# Side-chain substitutions in a minibinder against a DUF2691 protein

The target is a DUF2691 family protein from Lachnospiraceae, represented by this sequence: MKGAVIYRGEKYFTFLKKIFDSIENVQKNYNWLITGYECYPQNIKYVERLSKEWCWITGKELTKMIETENFQWIWGVFSAFPESVTKDDALKYELPKADGNEKIWKNPISIQHPLSVMEIIAWDSSMTILISKFDEIVEKLLKSNPLIEDLEEYNKN

The starting design is an 83-residue minibinder: SEEKRERRREYALEVFLELIQKYFDLLDHAEETGELTPETGQSIFDEFEFIYEYFKEYAGKYLTDDDLDDFEDQVDDLRERAQ

Here is the predicted structure of the unmutated complex.
Amino acid sequence: MKGAVIYRGEKYFTFLKKIFDSIENVQKNYNWLITGYECYPQNIKYVERLSKEWCWITGKELTKMIETENFQWIWGVFSAFPESVTKDDALKYELPKADGNEKIWKNPISIQHPLSVMEIIAWDSSMTILISKFDEIVEKLLKSNPLIEDLEEYNKN
Amino acid sequence: SEEKRERRREYALEVFLELIQKYFDLLDHAEETGELTPETGQSIFDEFEFIYEYFKEYAGKYLTDDDLDDFEDQVDDLRERAQ
Repeated sequence: MKGAVIYRGEKYFTFLKKIFDSIENVQKNYNWLITGYECYPQNIKYVERLSKEWCWITGKELTKMIETENFQWIWGVFSAFPESVTKDDALKYELPKADGNEKIWKNPISIQHPLSVMEIIAWDSSMTILISKFDEIVEKLLKSNPLIEDLEEYNKN
Repeated sequence: SEEKRERRREYALEVFLELIQKYFDLLDHAEETGELTPETGQSIFDEFEFIYEYFKEYAGKYLTDDDLDDFEDQVDDLRERAQ
């Protein structure tokens, strides 16, 4: 399990388009549960979809949403699931959160949802975090920009 | 920090202004194409208002009372334009 944190080298943070491009759009291969989020979409269908406590969305639909409108996430936890995991299975567990969750900044790093294999965190509009059971996904992100830092190394300070 | 709080206010201002301008443009387009009726104007405004109330619930906390008052004046103008 490996993690990365983006906290410098950009004018604005917590936009997903660049993250998705950096990981070669592998997010398309998963289903996603979005929880603990705050954001300002301007497309009515996305406002309606995101006006709930949680959003279950396919990786292809999530990619299309961000391609259509790349808005900033003030907060958000994006939990990736293998396609075999159903929405009902995912919703049996406590909904992941970022605001008020100090465990994000503690080693060893972990994914919050027991069935999830990758987690993206939009932290207070100022940092983006990626944690994955698949090290190669995190390595792609780290290689895309030298200012992106290993999360466990970041947490040691 | 105060710098982060100000940056967040600036982004909130930007998204509110963009939303309002977008819906003025939609009404202008509907008028230019002969599609603006009382019914279509009300439908466009209702869609705007749904999004605007959502923005106020989440992003409004980053704005001053004066910012919100200024936006409410623009919303009143948009409502009148939709009639």

The site centres on the target's E38–Q42 loop and the adjoining helix, which carries I44, V47 and E48. Binder helix 2 covers this surface with F50, I51, Y54 and F55. Helix 1 places Y11 against target Y40, while its K4 and R8 form salt bridges with target D124.

All structures and binding effects described here are predicted by computation, not measured in a laboratory. Each mutant is compared with the parent sequence, meaning the best design so far.

## 1. K4W and Y54T

The K4W/Y54T mutant is expected to be a much weaker binder, and it has no reliable bound structure. Tryptophan cannot replace the salt bridge to target D124. Threonine lacks the tyrosine ring that lies against target P41, V47 and S51 and holds a hydroxyl at the C39 backbone. Either loss could be responsible.

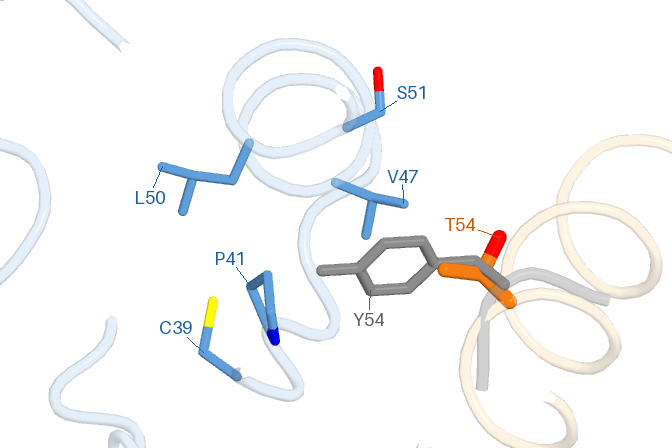
Y54T near target C39, P41 and V47, with the old side chain gray, the new one orange and target residues blue. In every panel, a dashed line is a polar contact in that particular model; the text follows the consensus of the predictions, so the two can differ.

## 2. F50W and A59N

Combining F50W with A59N gives a mutant that greatly underperforms in silico, with no dependable placement on the target. In the parent sequence, F50 rests on target I44, V47 and E48, and A59 on target Y40. Both substitutions add bulk and polarity that these contacts may not tolerate, but their effects cannot be separated.

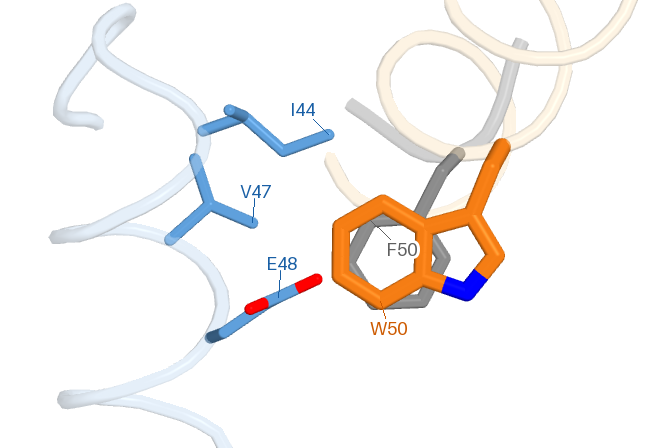
F50W beside target I44, V47 and E48.

## 3. E14I and Y54F

The mutant carrying E14I and Y54F outperforms the starting design in silico and becomes the parent sequence. On helix 1, I14 just grazes target Y12, where E14 has no steady contact. F54 gives up the hydrogen bond to the target's C39 backbone and nestles against C39, P41, V47 and L50, a largely nonpolar patch that plausibly suits phenylalanine. Neither substitution can take sole credit.

Elsewhere, binder Y62 gains contact with target I74, while binder K4 and V15 lose their polar links to target D124 and Q42, respectively.

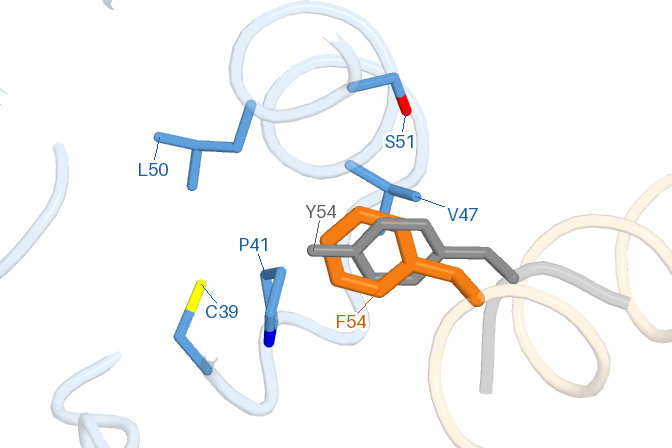
Y54F among target C39, P41, V47, L50 and S51.

## 4. R7K

R7K is expected to make a weaker binder. On helix 1, R7 lies against target Y12, whereas lysine only brushes target K11 and Y12. The charge is unchanged, so the loss may reflect poorer packing without arginine's broad, flat end.

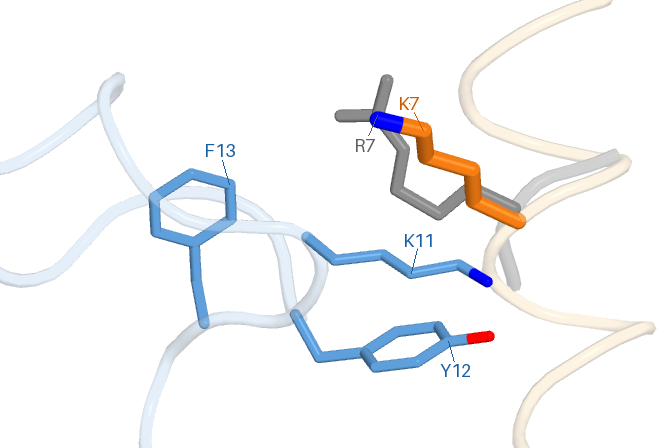
R7K near target K11, Y12 and F13.

## 5. R7Y and E47V

With R7Y and E47V together, the design underperforms by a wide margin in silico. Y7 retains contact with target Y12 and adds a hydrogen bond to target Q72, while V47 on helix 2 still meets target I44. These local contacts do not explain the result. More distant changes may contribute, including the lost hydrogen bond from binder K22 to the target's Q42 backbone.

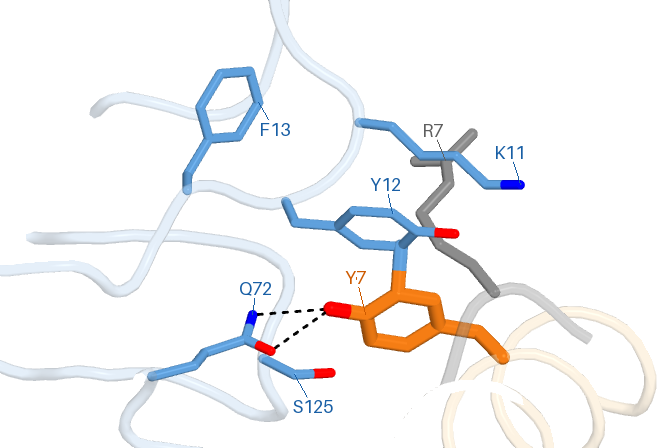
R7Y with target residues including Y12 and Q72.

## 6. R7L

The R7L mutant performs about as well as the parent sequence in silico and is not carried forward. Leucine leans on target K11 in place of Y12. Positive charge therefore seems dispensable here when another packing contact is available.

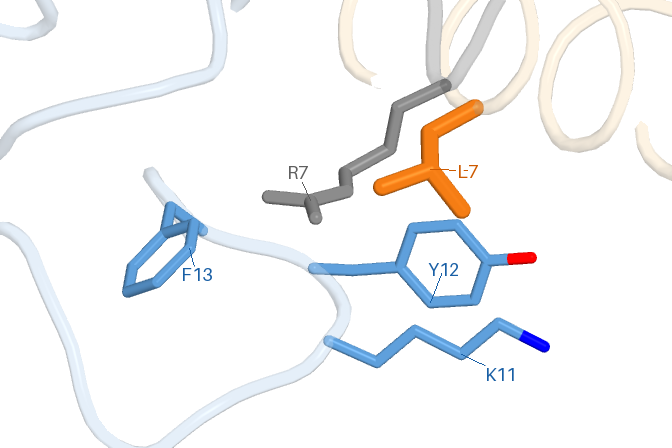
R7L alongside target K11, Y12 and F13.

## 7. L19S

A weaker binder is expected from L19S. On helix 1, L19 rests against target Q42, and serine keeps that contact while adding a hydrogen bond. However, binder V15 loses contact with target Y40, and binder F54 with target C39. Polar groups also bond to water, so the new bond may not repay the lost packing.

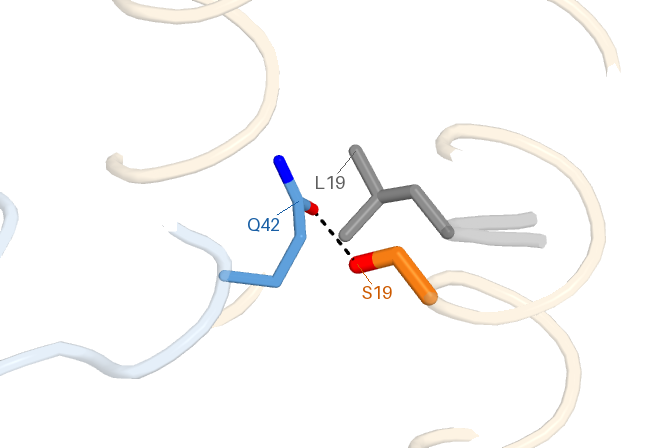
L19S next to target Q42.

## 8. R7E and F54L

The R7E/F54L mutant underperforms severely in silico and cannot be placed reliably on the target. R7E reverses a charge beside target Y12. F54L replaces the ring that covers target C39, P41, V47 and L50 with a smaller, branched group, which may fill the patch poorly. The pairing leaves each contribution uncertain.

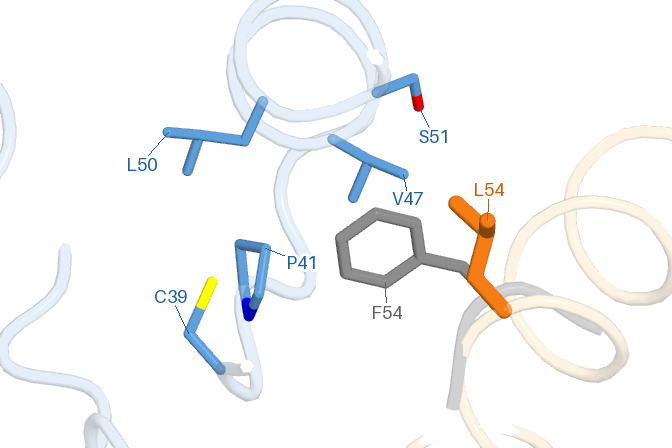
F54L laid onto the parent sequence's pose, near target C39, P41, V47 and L50.

## 9. R7E

R7E alone is expected to give a much weaker binder. Glutamate makes only glancing contact with target Y12, as lysine does, and its shorter, acidic side chain may suit this surface even less. This substitution could account for the large drop in mutant 8, so the cost of F54L remains unresolved.

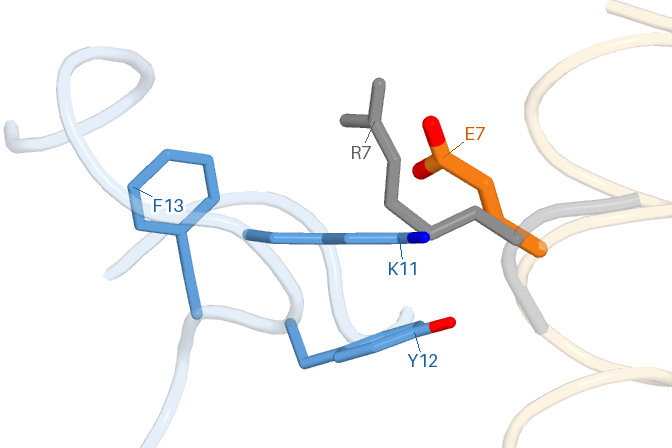
R7E beside target K11, Y12 and F13.

## 10. Y62A

In silico, Y62A greatly underperforms the parent sequence, and no trustworthy complex emerges. On helix 2, Y62 contacts target I74; in the starting design it hydrogen-bonds to target E38. Alanine has neither the ring nor the hydroxyl, suggesting that tyrosine helps anchor the helix.

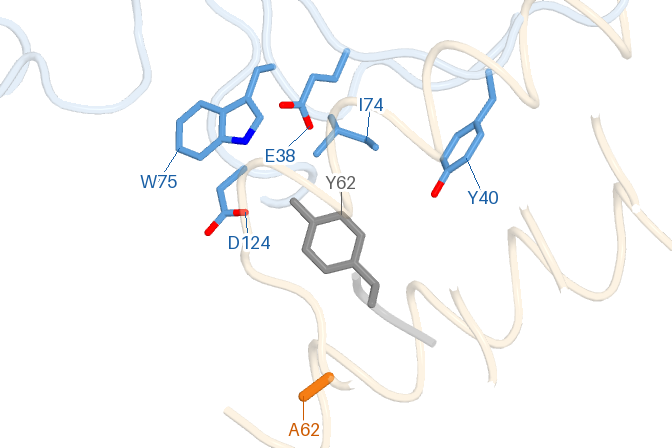
Y62A superimposed on the parent sequence's pose, near target E38, Y40, I74 and W75.

## 11. I51H

The I51H mutant is expected to be a far weaker binder, again without a reliable bound arrangement. On helix 2, I51 fits against target Q42, I44 and V47. Histidine's polar ring probably matches neither the shape nor the mostly hydrophobic character of this spot.

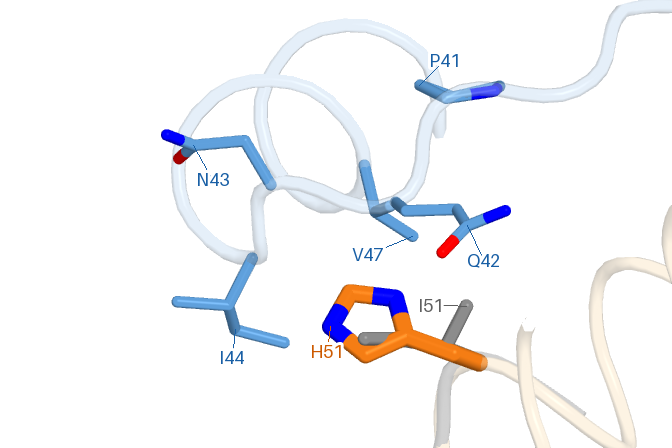
I51H laid onto the parent sequence's pose, beside target Q42, I44 and V47.

## 12. Y58G

Y58G is expected to produce a stronger binder and joins the parent sequence. On helix 2, Y58 presses against target E38, whereas glycine scarcely reaches target E38 and Y40.

The surrounding interface rearranges. Binder K4 regains its salt bridge to target D124, binder F54 meets target Y40, and binder Y11 exchanges target Y12 and F15 for I74. Binder E10 also loses its hydrogen bond to target Y12. Although glycine usually destabilizes helices, removing the ring may let the binder settle more favorably.

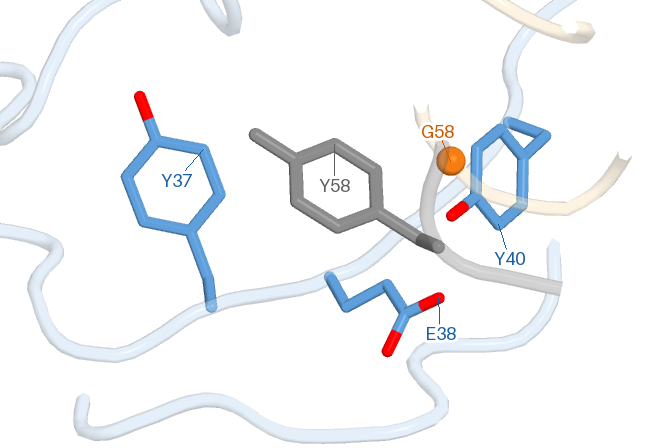
Y58G near target Y37, E38 and Y40.

## 13. V15I

The V15I mutant outperforms in silico, and the substitution is kept. In the parent sequence, V15 on helix 1 has no steady target contact. Isoleucine, one carbon longer, reaches target Y40 and probably fills a small gap beside its ring.

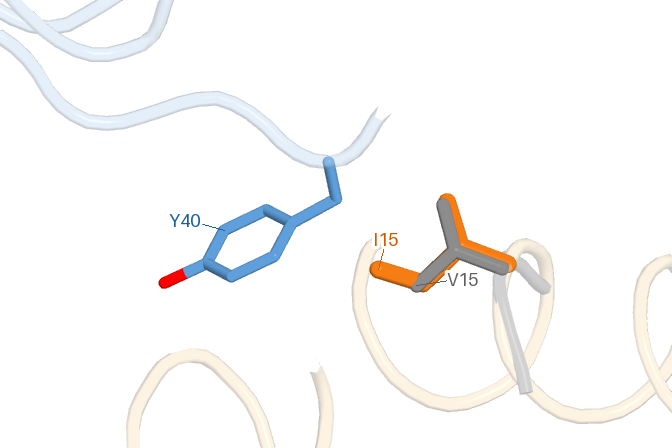
V15I beside target Y40.

## 14. I51V

I51V leaves predicted binding about the same, so the parent sequence retains I51. Isoleucine contacts target I44 and V47, while valine contacts target Q42 and V47. Taken with I51H, this suggests that a branched, nonpolar side chain matters more than its exact length.

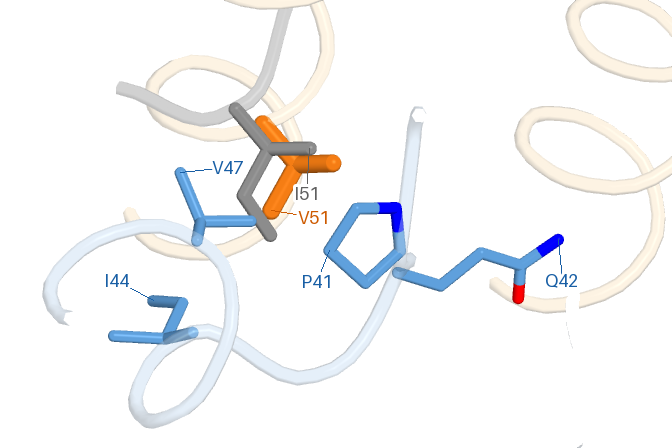
I51V among target P41, Q42, I44 and V47.

## 15. F55M

With F55M, the design underperforms in silico. On helix 2, F55 lies against target Y40 and P41; methionine keeps the former but trades the latter for target Q42. Binder F54 also loses target S51. A flat ring probably complements tyrosine and proline better than a flexible chain does, and new contacts on helix 1 do not make up the difference.

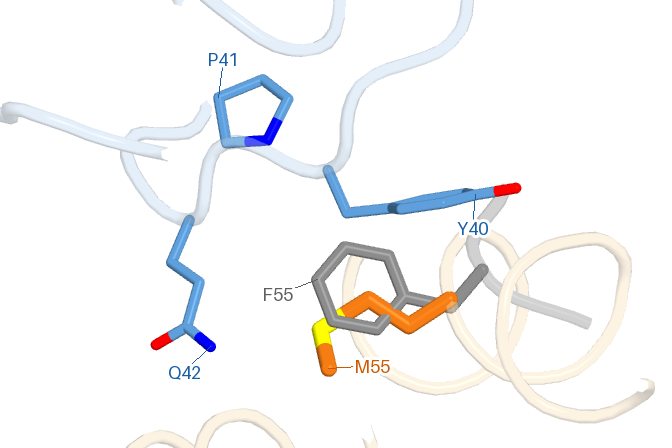
F55M next to target Y40, P41 and Q42.

## 16. R7E

Made in the current parent sequence, R7E is roughly neutral in silico and is not retained. Neither arginine nor glutamate now holds a steady target contact, while binder K4 swaps its salt bridge for hydrogen bonds to target S126 and the D124 backbone. The contrast with mutant 9 suggests that position 7 stops mattering once it no longer rests on target Y12.

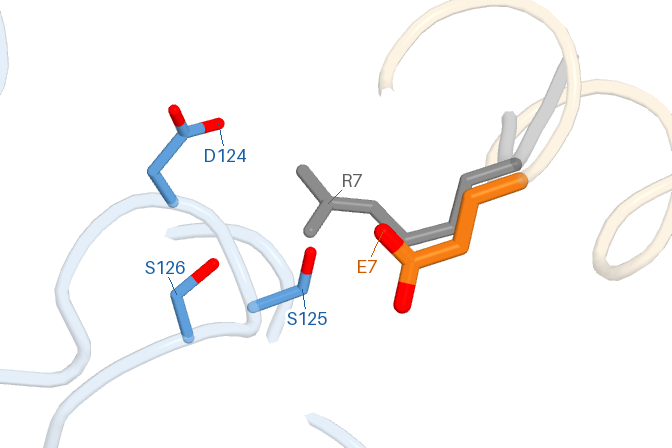
R7E shown with target D124, S125 and S126.

## 17. Y11L and E47Y

Together, Y11L and E47Y are expected to yield a much weaker binder. Binder Y11 contacts target Y40 and I74, but leucine meets only target Q72. Y47, like the glutamate it replaces, touches target I44. Binder K22, F50 and I51 also lose contacts with target Q42, E48 and V47, respectively. Loss of the ring at position 11 is a plausible cause, although E47Y may also contribute.

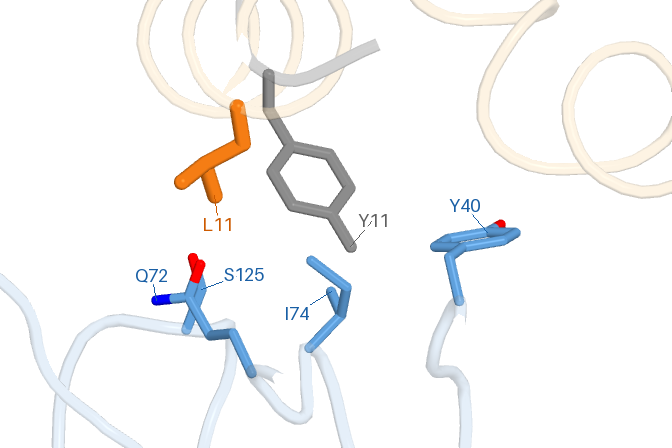
Y11L near target Y40, Q72 and I74.

## The final design and what the target favors

The best design is mutant 13, which carries E14I, V15I, Y54F and Y58G and is expected to be a much stronger binder than the starting design.

Its sequence is: SEEKRERRREYALIIFLELIQKYFDLLDHAEETGELTPETGQSIFDEFEFIYEFFKEGAGKYLTDDDLDDFEDQVDDLRERAQ

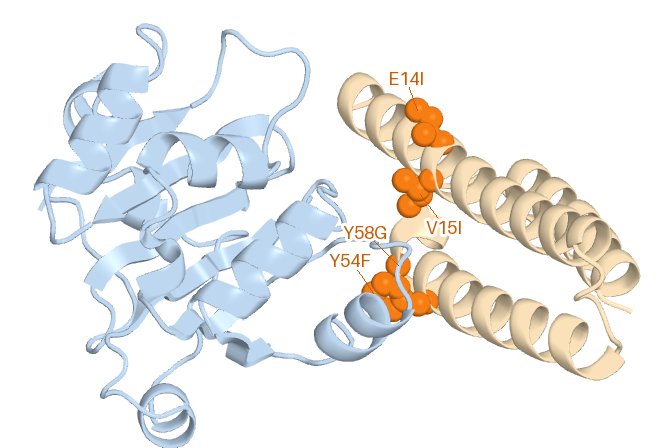
The final complex, with the target pale blue, the binder pale orange and side chains that differ from the start as orange spheres.

The predictions favor a binder that surrounds target Y40, here with Y11, I15, F54, F55 and A59. They prefer isoleucine to valine at binder position 15, phenylalanine to methionine at 55, and glycine to a bulky tyrosine at 58. Phenylalanine at 54 is supported only in combination with E14I. Against target I44 and V47, the favored design uses F50 and a branched, nonpolar residue at 51.

Around this core, the modelled interface pairs binder K4 and R8 with target D124, binder L19 and K22 with target Q42, and binder Y62 with target E38. The predictions argue against serine at binder position 19, histidine at 51 and alanine at 62. They also disfavor lysine or glutamate at 7 while that position lies against target Y12, so a substitution needs to be judged in the sequence that will carry it.